The target is a NIPSNAP domain-containing protein from Bacteroidota.

Target sequence: MFIERNVFYLKFGASRAAIQLWKDYLSAAHEFDDQIQARLLTDLSGTGYVLVLELTYPTYAELEPSRCRLTQLPSWREFYQKFIPLCERSERTLYKTEVAY

Starting nanobody, numbered sequentially along the chain: EVQLQASGGGLVQPGGSLRLSCAASGIILKDLRFSWYRQAPGKQREVVATISPTGITFYQDSVEGRFTISRDMAKNTVYLQMNSLKPEDTAVYFCNAKDPSSGKDRYWGQGTQVTVSS

All structures here are predicted, and every verdict on binding comes from computing their interfaces rather than from measurement.

## Variant 1: positions 57 and 100

The nanobody changes threonine 57 to glycine in its CDR2 loop and proline 100 to leucine in CDR3. The starting design cannot be placed reliably on the target, so neither old residue has known contacts.

In this model, the pair appears to improve binding, and this becomes the running best. Leu100 grazes the target's Ser27, while Gly57 has no consistent partner. Such sparse contacts do not explain the gain.

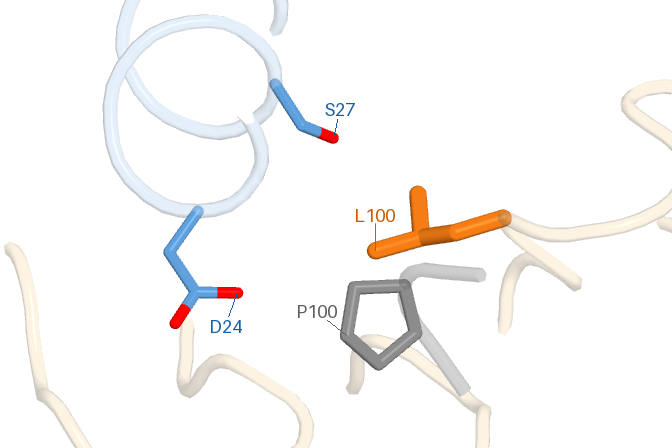
Proline 100 to leucine near Asp24 and Ser27, with the old side chain gray, the new one orange and target residues blue. Only one of the repeated predictions is pictured each time, with dashes for its possible hydrogen bonds; some don't hold up in repeat predictions, and the text doesn't count them.

## Variant 2: positions 52 and 59

Next come serine 52 to arginine and tyrosine 59 to methionine. Ser52 rests against the target's Asp24, and Tyr59 brushes its Phe32, Leu73 and Pro74.

According to the structural model, binding decreases sharply, and both changes are dropped. No dependable arrangement of the complex emerges. Arginine may be too long for this spot despite its complementary charge, though losing the tyrosine could also be responsible.

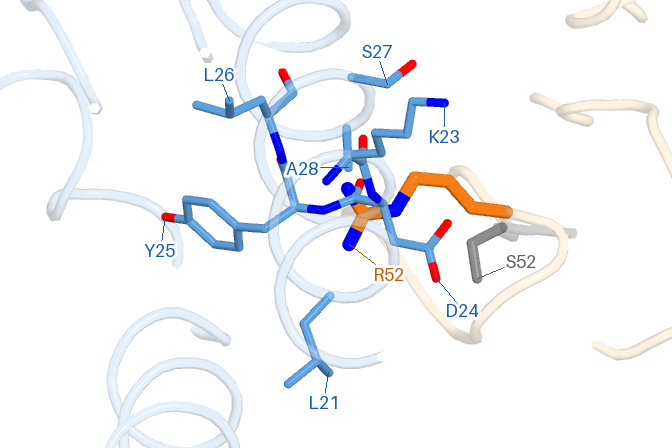
Serine 52 to arginine, overlaid on the earlier pose near target Asp24 and its neighbors.

## Variant 3: position 33

In CDR1, the change is arginine 33 to isoleucine. Arg33 lies against the target's Ser27 and hydrogen-bonds to both its side chain and backbone.

Predicted affinity improves, giving a new running best. Ile33 meets the target's Ser27, Ala28 and Glu31. The binder's Pro53 and Thr54 now reach Asp24 and its Ile56 reaches Tyr25, while Tyr37 and Val47 leave Glu31 and Ser52 leaves Asp24. A compact hydrophobic side chain may let CDR2 settle better against the helix.

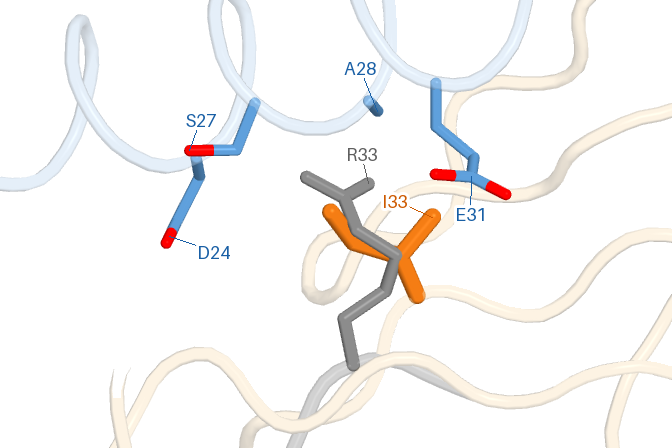
Arginine 33 to isoleucine beside target Asp24, Ser27, Ala28 and Glu31.

## Variant 4: positions 50 and 56

This variant combines threonine 50 to phenylalanine with isoleucine 56 to arginine. Thr50 touches the target's Phe32, and Ile56 sits against its Tyr25 and Phe79.

The computed affinity moves steeply downward, so neither change is kept. The model cannot place the binder with confidence. A ring at 50 could crowd the interface, and a charge at 56 could suit its aromatic neighbors poorly.

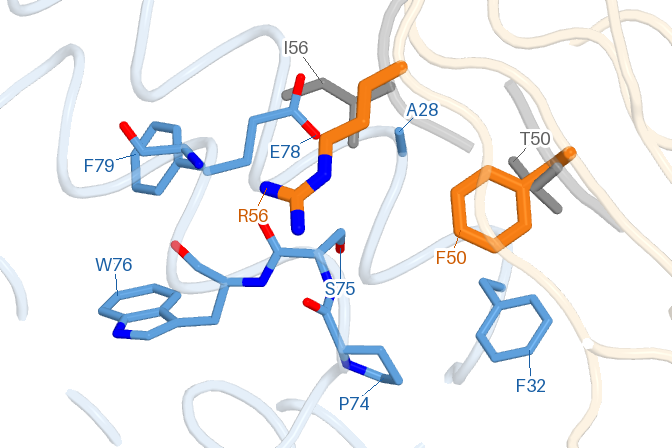
Threonine 50 to phenylalanine and isoleucine 56 to arginine, overlaid on the earlier pose near target Ala28, Phe32 and Phe79.

## Variant 5: position 59

The single change is tyrosine 59 to aspartate. Tyr59 makes only glancing contact with the target's Phe32.

The modelled binder appears far worse at binding, and the running best stands. No reliable pose remains, which is more damage than the small contact explains. The tyrosine may support the binder's own structure, or a new negative charge may be unwelcome near this acidic helix.

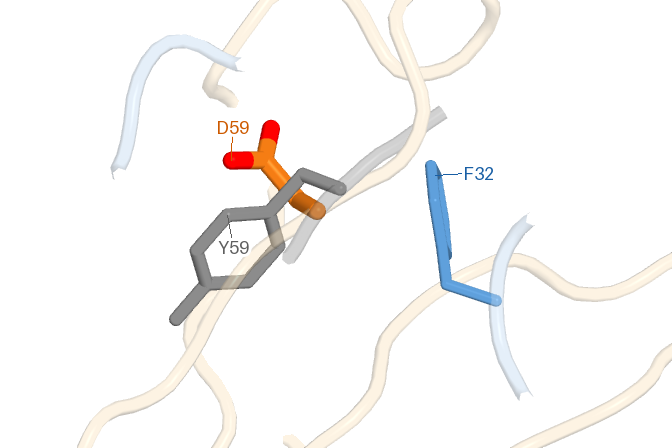
Tyrosine 59 to aspartate, overlaid on the earlier pose beside target Phe32.

## Variant 6: positions 53 and 57

Here the changes are proline 53 to isoleucine and glycine 57 to leucine. Pro53 leans on the target's Asp24, and Gly57 skims its Ser75.

The model predicts increased binding, and both changes carry forward. Ile53 stays against Asp24 and adds a backbone hydrogen bond to it, while Leu57 still only skims Ser75. The binder's Ser52 also bonds to Asp24, Thr54 trades packing for backbone and side-chain bonds to it, and Ile33 loses the target's Glu31. Proline has no backbone NH to donate, so replacing it plausibly helps this network form, although the two changes are not separated.

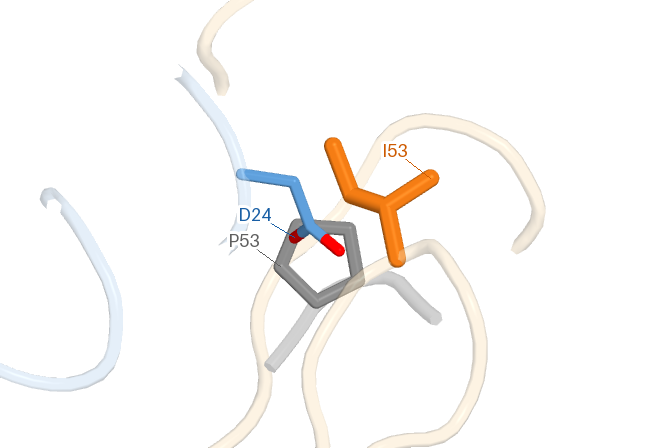
Proline 53 to isoleucine beside target Asp24.

## Variant 7: position 50

The change is threonine 50 to serine. In the running best, Thr50 contacts the target's Ala28.

Predicted affinity is maintained, and the threonine stays. Ser50 touches the target's Phe32 instead, while the binder's Thr54 reaches Leu21 and its Lys98 hydrogen-bonds to Ser27. Threonine's extra methyl group seems dispensable.

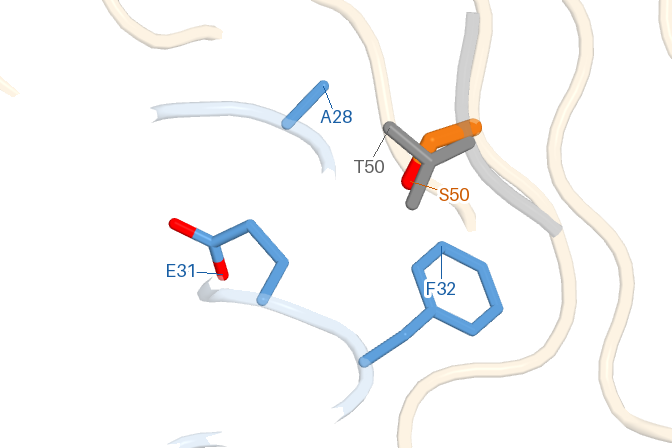
Threonine 50 to serine near target Ala28, Glu31 and Phe32.

## Variant 8: positions 56 and 58

This variant pairs isoleucine 56 to glutamine with phenylalanine 58 to tryptophan. Ile56 contacts the target's Tyr25 and Phe79, and Phe58 nestles among its Tyr25, Ala28, Ala29, Phe32, Leu73 and Ser75.

The expected affinity falls a long way, and both changes are discarded. The binder no longer has a trustworthy placement. Glutamine brings polarity to a largely hydrophobic patch, and tryptophan may overfill it; either could be the cause.

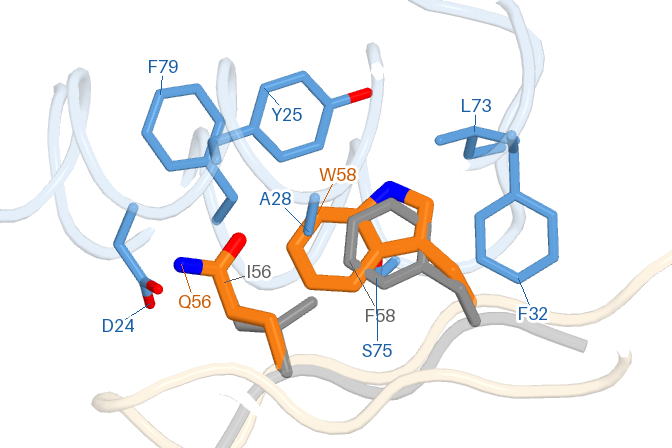
Phenylalanine 58 to tryptophan and isoleucine 56 to glutamine near target Tyr25, Ala28, Phe32 and Phe79.

## Variant 9: positions 35 and 59

The changes are serine 35 to proline and tyrosine 59 to arginine. Ser35 lightly touches the target's Glu31, as Tyr59 does its Phe32.

In this model, the pair appears to weaken binding and is set aside. Pro35 presses against Glu31 and Arg59 still grazes Phe32, so the contacts offer little explanation. Proline may disturb the binder's backbone, or the tyrosine may again be missed.

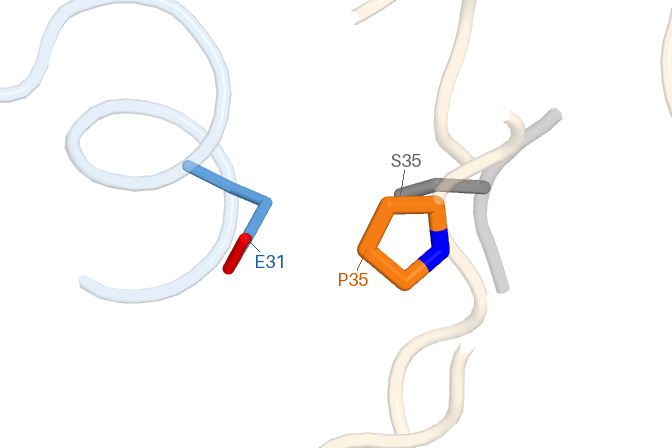
Serine 35 to proline beside target Glu31.

## Variant 10: positions 57 and 100

Now the changes are leucine 57 to histidine and leucine 100 to phenylalanine. Leu57 just reaches the target's Ser75, and Leu100 rests on its Ser27.

According to the model, binding is essentially unaffected, so both leucines remain. His57 forms backbone and side-chain hydrogen bonds to the target's Glu78, and Phe100 lies against Lys23 and Asp24. The binder's Thr54 gains packing with Leu21 and Asp24, and Ile56 with Glu78. Extra contacts need not help, perhaps because exposed hydrogen bonds merely replace bonds to water.

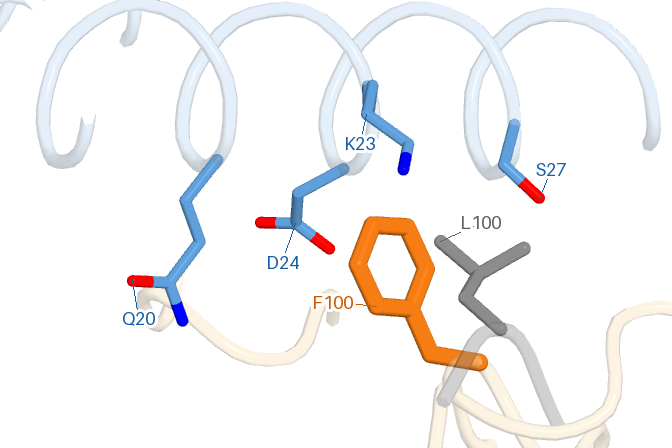
Leucine 100 to phenylalanine near target Gln20, Lys23, Asp24 and Ser27.

## Variant 11: positions 52 and 54

This variant makes serine 52 to threonine and threonine 54 to asparagine. Both old side chains hydrogen-bond to the target's Asp24, as does the backbone of Thr54.

Computed affinity improves, making this the running best. Those bonds persist, while Thr52 adds packing against Asp24 and Asn54 against the target's Leu21. The binder's Tyr37 and Val47 regain Glu31 and Ile56 reaches Glu78, though Ile33 leaves Ser27 and Ala28, and Thr50 leaves Ala28. Together, the slightly larger residues probably fit more snugly while preserving the polar network.

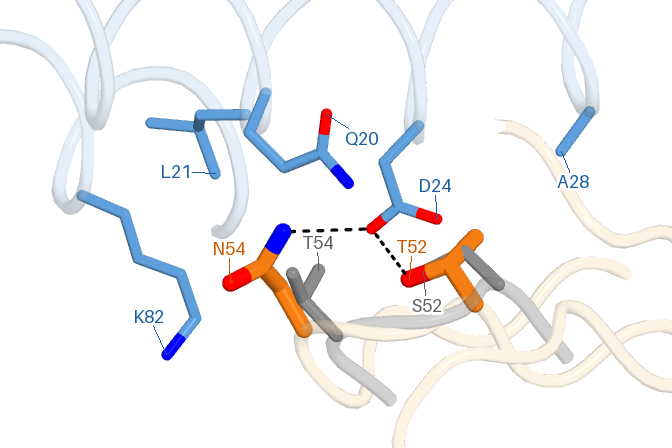
Threonine 54 to asparagine and serine 52 to threonine near target Leu21 and Asp24.

## Variant 12: position 55

The change is glycine 55 to alanine. Gly55 has only marginal contact with the target's Glu78.

The predicted affinity hardly moves, and glycine is retained. Ala55 is just as peripheral to Glu78, so its methyl group apparently finds little to grip or clash with.

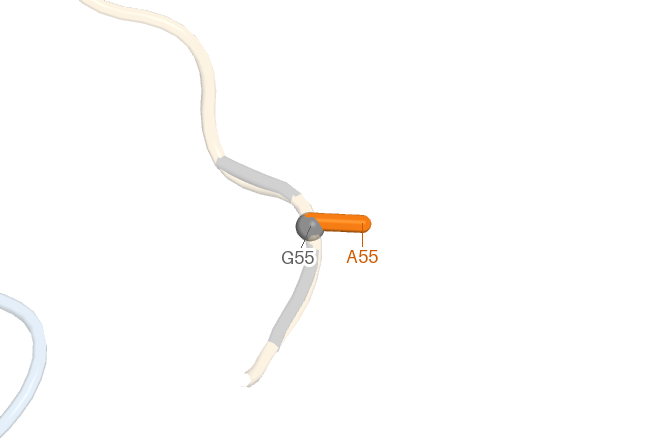
Glycine 55 to alanine, with no target residue close enough to draw.

## Variant 13: position 106

In CDR3, the change is arginine 106 to lysine. Arg106 forms a salt bridge with the target's Glu31.

The modelled binder appears no better or worse at binding, and arginine stays. Lys106 keeps the charge but has no persistent target contact, suggesting that the bridge contributes little.

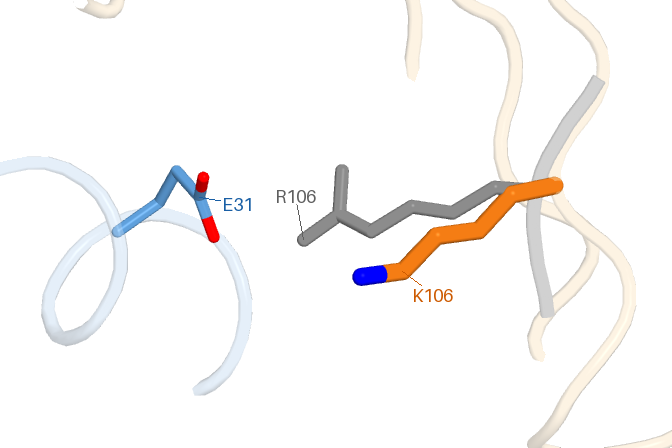
Arginine 106 to lysine near target Glu31.

## Variant 14: position 53

The change is isoleucine 53 to valine. Ile53 lies against the target's Asp24 and hydrogen-bonds to it through the backbone.

The model leaves binding about the same, and the running best is unchanged. Val53 preserves both interactions, consistent with the backbone mattering more than side-chain length.

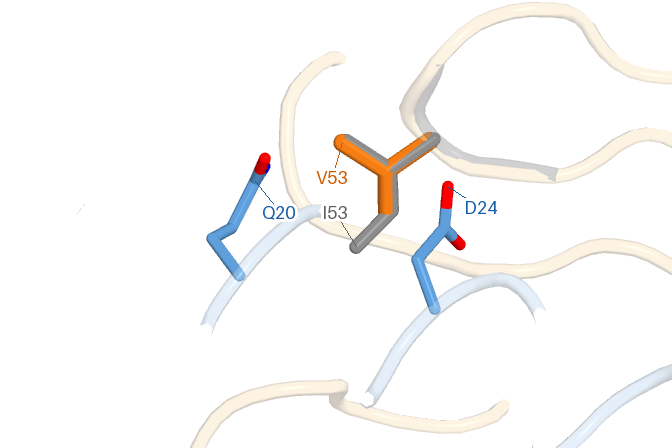
Isoleucine 53 to valine near target Gln20 and Asp24.

## Variant 15: positions 33 and 106

The changes are isoleucine 33 to asparagine and arginine 106 to asparagine. Ile33 now sits against the target's Asp24, and Arg106 pairs with its Glu31.

Predicted affinity worsens, and neither change is adopted. Asn33 touches Asp24 and hydrogen-bonds to its backbone, while Asn106 has no stable partner. The binder's Thr52 loses its bond to Asp24, and Ile53 and Asn54 lose their backbone bonds to it. Since lysine gives up the salt bridge harmlessly, disruption from position 33 is the likelier cause, though it is not isolated.

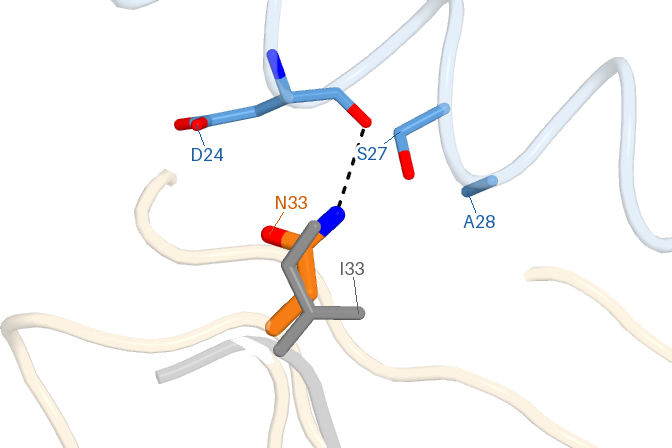
Isoleucine 33 to asparagine near target Asp24, Ser27 and Ala28.

## Variant 16: position 56

The change is isoleucine 56 to arginine, this time alone. Ile56 is surrounded by the target's Tyr25, Glu78, Phe79 and Lys82.

The computed affinity drops heavily, and isoleucine is kept. No convincing pose is found. Despite the nearby glutamate, this site seems to need a compact hydrophobic residue, which also fits variants 4 and 8.

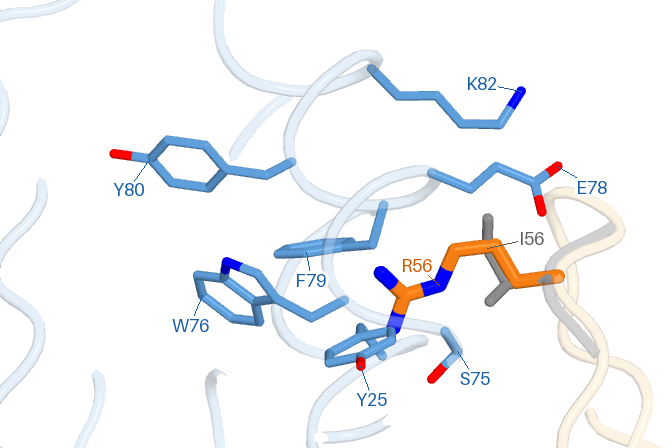
Isoleucine 56 to arginine, overlaid on the earlier pose among target Tyr25, Glu78, Phe79 and Lys82.

## What the predictions favor

The best design overall is variant 11, with a confidently modelled interface and far better predicted binding than the start. It carries Ile33, Thr52, Ile53, Asn54, Leu57 and Leu100.

Final sequence: EVQLQASGGGLVQPGGSLRLSCAASGIILKDLIFSWYRQAPGKQREVVATITINGILFYQDSVEGRFTISRDMAKNTVYLQMNSLKPEDTAVYFCNAKDLSSGKDRYWGQGTQVTVSS

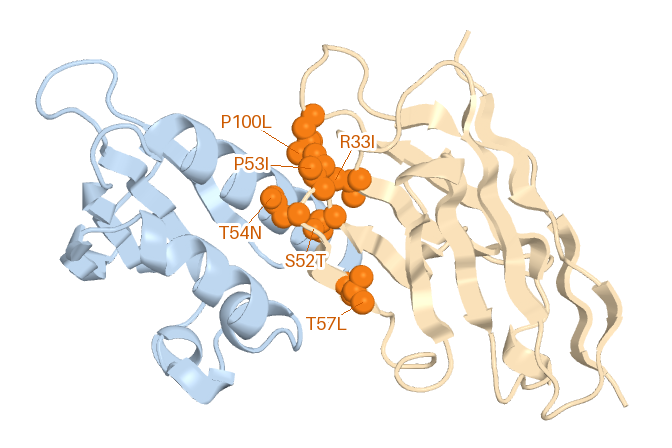
The final complex, with the target pale blue, the binder pale orange and side chains that differ from the start as orange spheres.

The predictions favor a binder whose CDR2 grips two features of the target. One is Asp24, held by modest hydrogen-bonding side chains at binder positions 52 and 54 and by the backbone at 53 and 54. Isoleucine or valine suits 53, and isoleucine is favored nearby at 33. The other is the hydrophobic patch around the target's Tyr25, Ala28, Phe32 and Phe79, filled by the binder's Ile56 and Phe58, with a small residue at 50 alongside.

Binder positions 55, 57, 100 and 106 look more forgiving. The predictions argue against charged or polar residues at 56 and against replacing Tyr59. Extra bulk at 50, 52 or 58, proline at 35 and asparagine at 33 also look risky, although each appears only alongside another change.